Client: The target is a DUF4314 domain-containing protein from the Vibrio harveyi group: MKIEGMPSQFKVNMVKNSFPEGTRIEMLSMQNDPDPIPTGTKGTVKSVDDMGTLLMSWDNGRTLGVCVLEGDEVKII

The starting antibody Fv, with each chain numbered sequentially, is: VH: EVQLQQSGPELVQPGASVKISCKTSGYGALKYKTHWVKQSHGKSLEWIGGINFINGETSYKQSFKDKATLTVDKSSSTAYMELNSLTSEDSAVYYCATKFMKYWGQGTLVTVSA VL: DILLTQSPAILSVSPGERVSFSCRASQSVRFFLHWFQQRINGSPRLLIEYIAFPASGIPSRFSGSGSGTDFTLTINSVESEDIADYYCQQKLNGRRTFGSGTKLEIK

Co-folded model of the target and the binder:
């Protein structure tokens, strides 16, 4: 165990298991971003990084990531 | 560390409205949604809804959409819940909670009596 | 929406016994399942988040397990301070549901 200030590796692994590459999601609520992905926007999960961030390809062309462990909320569709 | 301080108990008449406050202290606490929970005497916890402190976005349990109104005042770090058209069914303890419901207020007792 | 059914409604055990609390969801909640403790006259207290991860300060005798629709909270050796109501909660899709609750009594 080596990380103070990083999320638990177990939590990150659970995010990875729930959001495999290709998962379709809809944005419900994004926090702490000056230009958030609008509620209702759909996109595809490309991967989950080691911080538990969903790396995204949104249908509107954006790539802004989703931090489900930091309060961002999405719906799997 | 986050602390939530709720307003005191309310004794109100049927048909009235009540507004409960939940003041949040702690650095960075406002980045998390504030959630509201109802607990009638001897019964389970019931989620009412949540509100994003930054942009004011709300979500509600369907049964509370016409009963509860959630608002925030960022300048005072205070969340509010207003309950309207009170009946005896609304008598309960109401909690606020934040940071994925890790931190809870002390509860506010609302008693609706004629 | 998603119903969480807890069983049994009441557990009565002696100090030192192992006890398990059951929570069943009406549909999969994936890993978005949490457990709360509420002592008499107290506010709810987060025990376990995301099925199995103890919250900060939670004694090691508490553990969680399960997947999908079936979840278990376990106390390996019950202590008198564990007298409380226990609730599961799901937060799939940003909406939250609490289970019906299980009361733990020590006898």
């Amino acid at each position: 165990m080596k990380i103070e200030g990083m999320p638990s590796q177990f939590k990150v692994n659970m995010v990875k298991n729930s959001f495999p590459e290709g998962t379709r999601i809809e944005m419900l609520s994004m926090q702490n971003d000056p230009d958030p992905i609008p509620t209702g926007t759909k996109g595809t999960v490309k991967s989950v990084d080691d911080m538990g961030t969903l790396l995204m390809s949104w249908d509107n062309g954006r790539t802004l990531g989703v931090c489900v462990l930091e309060g961002d909320e999405v719906k799997i569709i | 560390e986050v602390q939530l301080q709720q307003s005191g108990p309310e004794l109100v008449q049927p048909g009235a409205s009540v507004k409960i406050s939940c003041k949040t202290s702690g650095y960075g606490a406002l980045k998390y949604k504030t959630h509201w929970v109802k607990q009638s005497h001897g019964k389970s916890l019931e989620w009412i809804g949540g509100i994003n402190f930054i942009n004011g976005e709300t979500s509600y349990k369907q049964s509370f959409k016409d009963k509860a109104t959630l608002t925030v005042d960022k300048s005072s770090s205070t969340a509010y819940m207003e309950l309207n058209s009170l009946t005896s069914e609304d008598s309960a303890v109401y909690y606020c909670a934040t940071k994925f419901m890790k931190y809870w207020g002390q509860g506010t007792l609302v008693t609706v009596s004629a | 929406d998603i119903l969480l059914t807890q069983s049994p409604a009441i557990l009565s055990v002696s100090p030192g016994e192992r006890v398990s609390f059951s929570c069943r969801a009406s549909q999969s909640v994936r890993f978005f399942l949490h457990w709360f403790q509420q002592r008499i006259n107290g506010s709810p207290r987060l025990l376990i988040e995301y099925i199995a991860f103890p919250a900060s300060g939670i004694p090691s005798r508490f553990s969680g397990s399960g997947s999908g629709t079936d979840f278990t909270l376990t106390i390996n050796s019950v202590e008198s301070e564990d007298i409380a109501d226990y609730y599961c909660q799901q937060k799939l899709n940003g909406r939250r549901t609490f289970g019906s609750g299980t009361k733990l009594e020590i006898k």

Consultant: All structures and binding effects here are computed, not measured.

Client: Can light-chain F31Y/F32L in CDR-L1 be regarded as beneficial?

Consultant: No, it is predicted to be inconsequential. Light-chain F31 rests against target M14, V15 and S18, and light-chain F32 against target F19. The tyrosine trades V15 for F19, perhaps compensating for the leucine, which makes no stable contact. Heavy-chain K31 loses its salt bridge to target E70. The starting design remains our reference, the best so far.

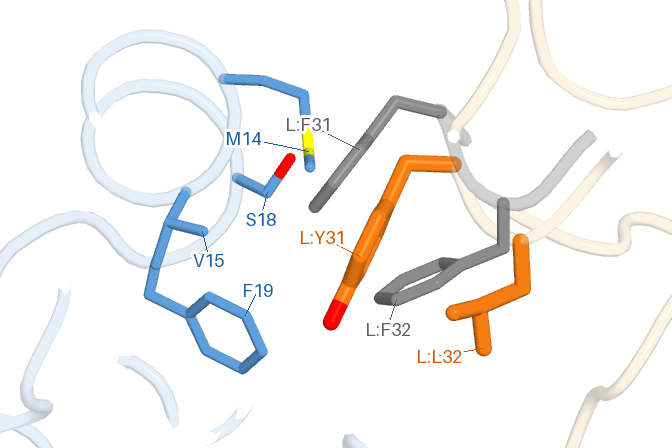
Light-chain F31Y/F32L, with old side chains gray, new ones orange, and target M14, V15, S18 and F19 blue. Each close-up shows one of several predicted models, with close polar atoms joined by dashes; a bond that most other predictions lack is treated as absent in the text.

Client: Is heavy-chain K33G in CDR-H1 bad news for binding?

Consultant: Neither good nor bad, by prediction, so the reference stands. The lysine's salt bridge to target E73 gives way to a backbone hydrogen bond with target Q31, and the heavy-chain K31 bridge goes too. Neither bridge seems essential.

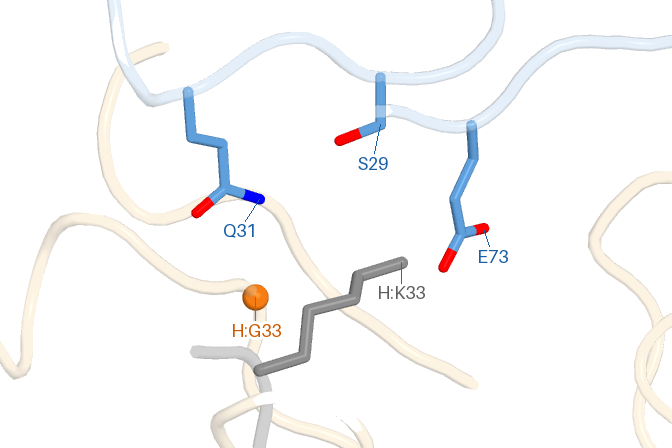
Heavy-chain K33G beside target S29, Q31 and E73.

Client: Would dropping light-chain N93I in CDR-L3 mean missing a better binder?

Consultant: No, drop it; predicted binding declines. The asparagine lies against target K75. A small polar residue may suit that spot, but the mutant cannot be placed reliably enough to show why.

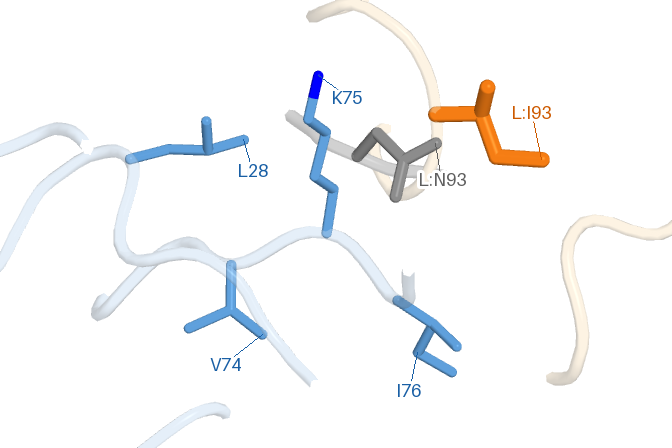
Light-chain N93I near target L28, V74, K75 and I76.

Client: Does light-chain F31W/Y50H tighten or loosen the complex?

Consultant: It loosens the modelled complex and is discarded. In the reference, light-chain F31 sits on the target helix around M14, while Y50 in CDR-L2 meets target K11 and L69. The variant's pose is uncertain, and neither mutation can be blamed alone.

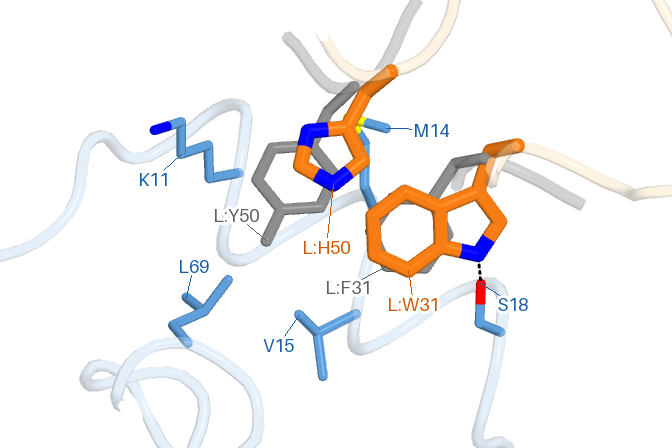
Light-chain F31W/Y50H with target K11, M14, V15, S18 and L69.

Client: Is light-chain Y50I predicted to improve on the reference?

Consultant: No, it is roughly equal, so tyrosine stays. Isoleucine keeps target K11 and exchanges L69 for M14, while the heavy-chain K31 bridge disappears. An aromatic ring appears optional here.

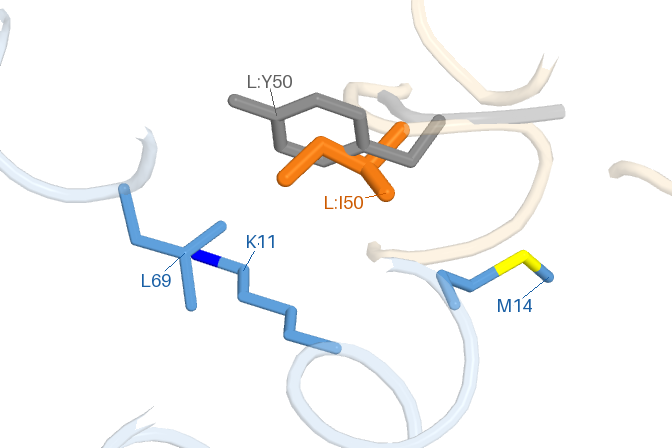
Light-chain Y50I beside target K11, M14 and L69.

Client: Is heavy-chain E57I with light-chain N93K beneficial?

Consultant: No, it is predicted to be detrimental. This step replaces a CDR-H2 glutamate hydrogen-bonded to target T39 and the asparagine against target K75. Lysine might repel K75, but without a dependable pose or separate mutations, the cause stays open.

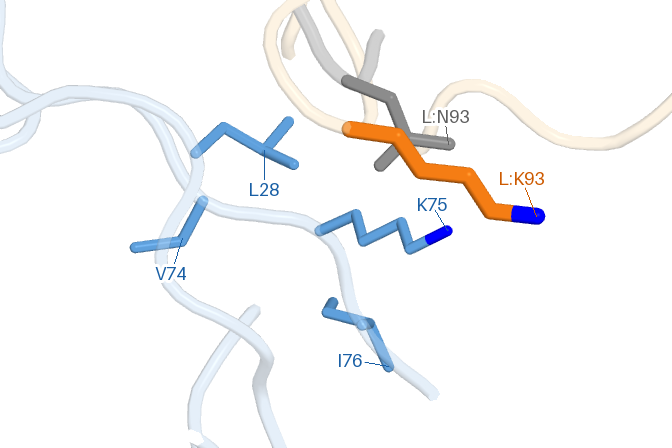
Light-chain N93K near target L28, V74, K75 and I76.

Client: Is light-chain Y50I/N93I bad news?

Consultant: Yes, it is bad news for predicted binding. No trustworthy pose shows what becomes of the contacts with target K11, L69 and K75. Since Y50I alone is neutral and N93I alone hurts, N93I is the likelier cause. The reference is still the starting design.

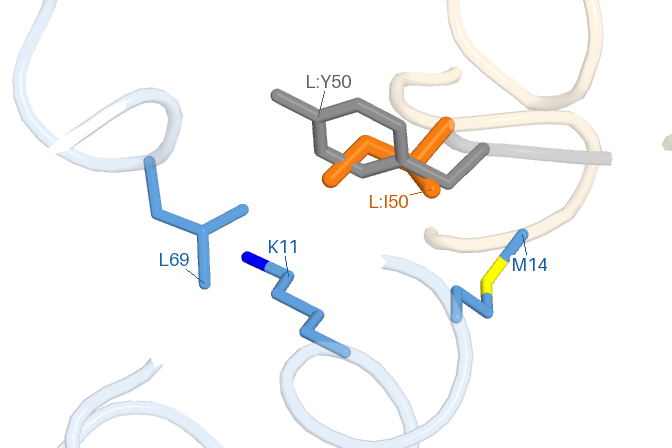
Light-chain Y50I with target K11, M14 and L69.

Client: Would I miss a better binder by skipping light-chain R30L in CDR-L1?

Consultant: Yes, keep it; it is predicted to bind better and becomes the reference. Arginine packs against target I76, whereas leucine only grazes S18 and I76. Light-chain I51 gains contact with target M14, and the heavy-chain K31 bridge is lost. A shorter, uncharged side chain may let neighbouring loops settle against the helix.

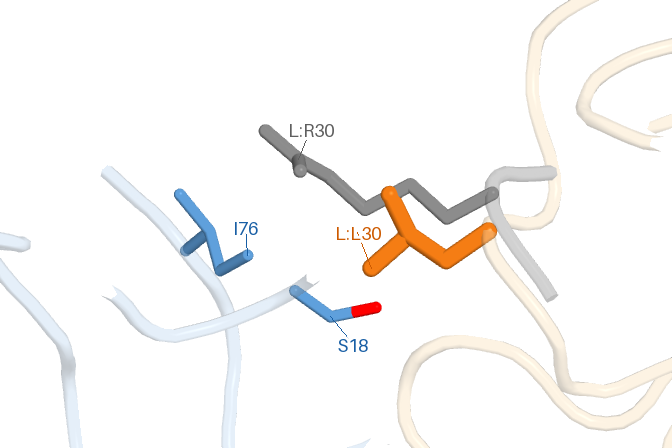
Light-chain R30L beside target S18 and I76.

Client: Does heavy-chain Y32Q with light-chain L30Y tighten or loosen the complex?

Consultant: It loosens the modelled complex, so neither is kept. In CDR-H1, tyrosine brushes target Q31, and glutamine brushes Q31 and E70. The new light-chain tyrosine sits more fully on target I76, and light-chain F31 gains target F19. These added contacts do not explain the decline.

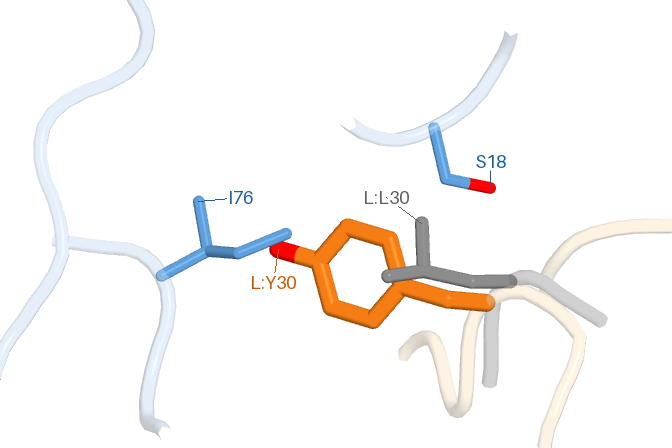
Light-chain L30Y beside target S18 and I76.

Client: Is heavy-chain F100Q with light-chain A52S an improvement?

Consultant: Yes, a predicted improvement, and both enter the reference. In CDR-H3, phenylalanine covers target E70 and G71, while glutamine keeps only G71. In CDR-L2, serine gives up alanine's contact with target F10, and elsewhere light-chain F31 gains target F19. A polar amide may suit the acidic loop better, though this step does not separate the mutations.

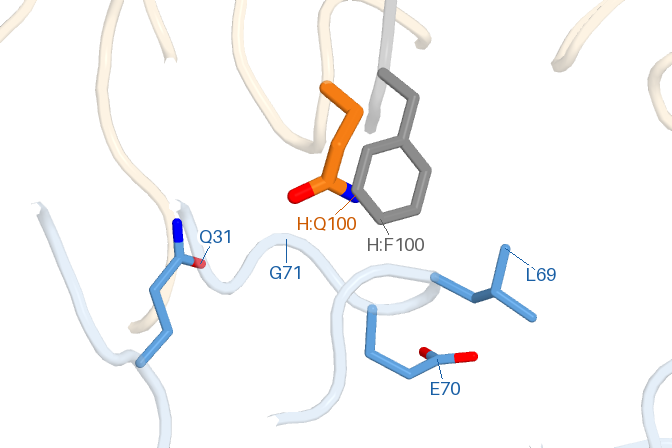
Heavy-chain F100Q with target Q31, L69, E70 and G71.

Client: Can light-chain K91N/R96Y in CDR-L3 be considered beneficial?

Consultant: Yes, it is predicted to be beneficial, and both carry forward. Neither old residue holds a steady contact. Now the asparagine skims target E73, and the tyrosine both packs against and hydrogen-bonds to it. Heavy-chain Q100 and light-chain N93 also gain hydrogen bonds to the target backbone, at E70 and I76 respectively. This polar network plausibly explains the gain, with credit going to the pair.

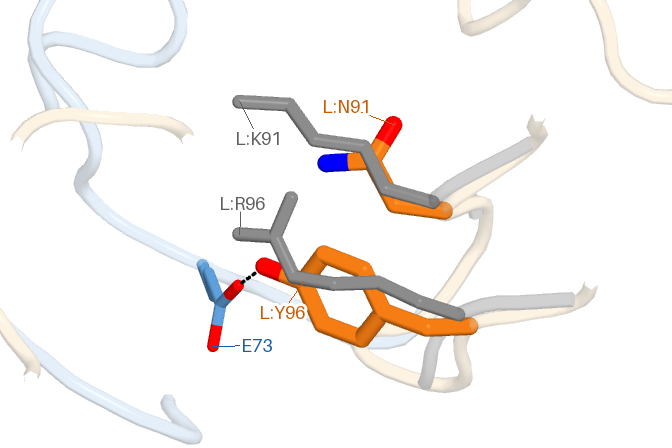
Light-chain K91N/R96Y beside target E73.

Client: Is heavy-chain Y32N with light-chain F53L bad news?

Consultant: Yes, predicted binding suffers, and the reference holds. Light-chain F53 in CDR-L2 spans target S8, F10, K11 and M14; leucine reaches only F10 and K11. The heavy-chain position stays marginal, shifting from target Q31 and E70 to Q31 and N32. Lost helix coverage is a plausible cause, but it is not isolated.

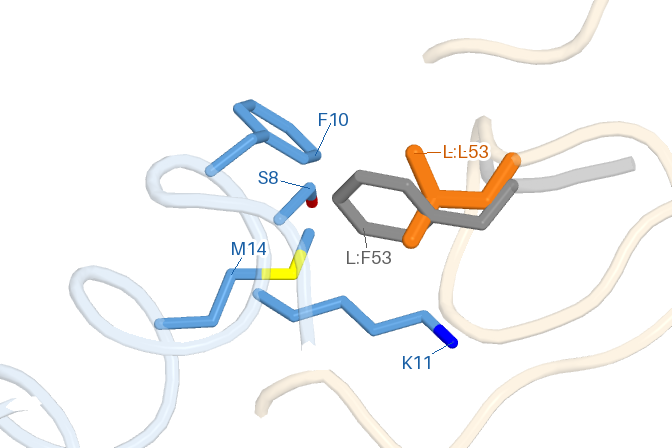
Light-chain F53L with target S8, F10, K11 and M14.

Client: Would dropping heavy-chain K31E/K33S cost me a better binder?

Consultant: No, it is expected to bind about the same, so both lysines stay. Glutamate keeps the packing on target N32 and adds a backbone-to-backbone hydrogen bond. Serine exchanges the bridge to target E73 for hydrogen bonds to Q31. Heavy-chain Y32 gains packing on target Q31, and heavy-chain N52 bonds to target S29 and M30. However, heavy-chain Q100 loses its bond to target E70, and light-chain I51 leaves target M14. Gains and losses seem to cancel.

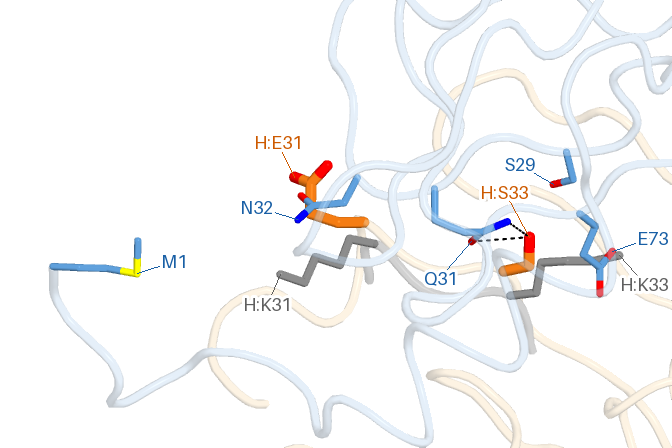
Heavy-chain K31E/K33S near target S29, Q31, N32 and E73.

Client: Does light-chain L30I tighten or loosen the complex?

Consultant: Neither; modelled binding is about unchanged, and leucine stays. Both isomers lightly touch target S18 and I76. Light-chain Y50 takes over target M14 from light-chain I51, while light-chain F32 loses target F19 and light-chain N93 loses its backbone bond. Either aliphatic shape seems acceptable.

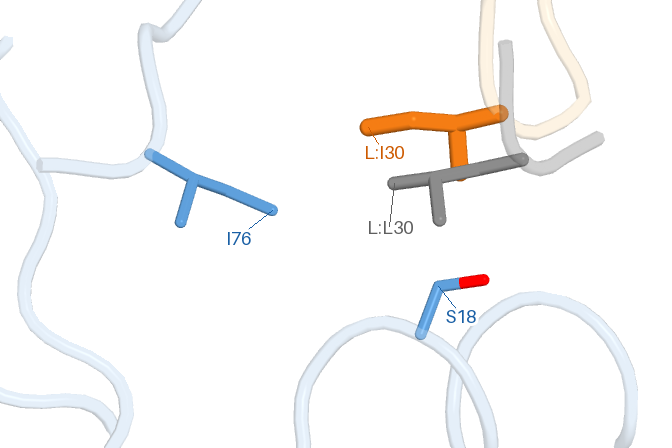
Light-chain L30I beside target S18 and I76.

Client: Is light-chain F31L an improvement on the reference?

Consultant: Yes, a predicted improvement, and it is kept. Phenylalanine touches target M14, V15, S18 and F19; leucine retains M14 and V15, while light-chain L30 settles onto S18. Heavy-chain Q100 loses its bond to target E70. Leucine may fit the helix more comfortably, though the contacts alone do not explain the gain.

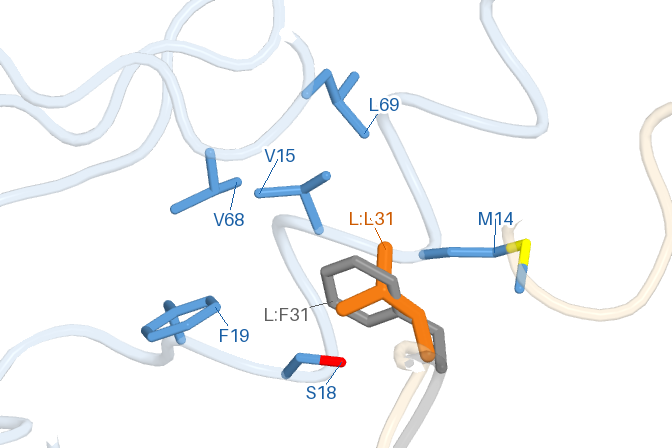
Light-chain F31L with target M14, V15, S18, F19, V68 and L69.

Client: Which design is best overall?

Consultant: The one with heavy-chain F100Q and light-chain R30L/F31L/A52S/K91N/R96Y, predicted to bind far better than the start, with a confidently modelled interface: VH: EVQLQQSGPELVQPGASVKISCKTSGYGALKYKTHWVKQSHGKSLEWIGGINFINGETSYKQSFKDKATLTVDKSSSTAYMELNSLTSEDSAVYYCATKQMKYWGQGTLVTVSA VL: DILLTQSPAILSVSPGERVSFSCRASQSVLLFLHWFQQRINGSPRLLIEYISFPASGIPSRFSGSGSGTDFTLTINSVESEDIADYYCQQNLNGRYTFGSGTKLEIK

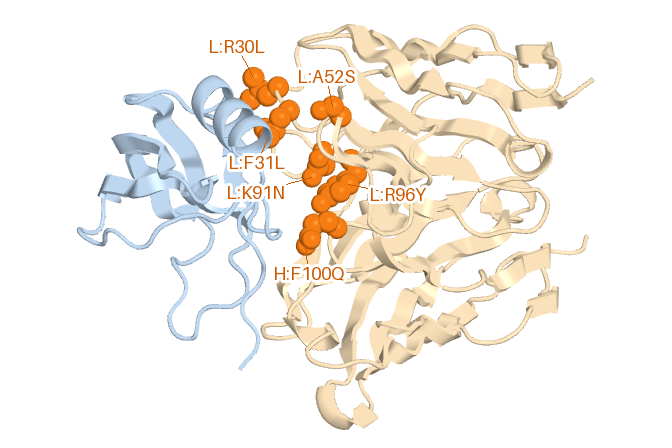
The final complex, with the target pale blue, the binder pale orange and side chains that differ from the start as orange spheres.

Client: What does this target want from a binder?

Consultant: The predictions favor hydrophobic light-chain cover over the target's helical face, from F10 to F19. That means aliphatic residues at light-chain 30 and 31, supported by F32, Y50, I51 and F53, with framework E49 forming a salt bridge to target K11.

Around target E70 to I76, they favor neutral polar partners. Heavy-chain Q100 meets target G71, light-chain Y96 meets target E73, and light-chain N93 meets target K75 and the I76 backbone, although Q100 and Y96 each arrive with a second mutation. Heavy-chain E57 bonds to target T39, while heavy-chain K31 and K33 make contacts that appear replaceable.

They disfavor isoleucine at light-chain 93. Less certainly, because the evidence comes from paired mutations, they disfavor light-chain N93K, L30Y, F31W/Y50H and F53L, along with the accompanying replacements of heavy-chain E57 and Y32. Extra contacts alone do not ensure better predicted binding.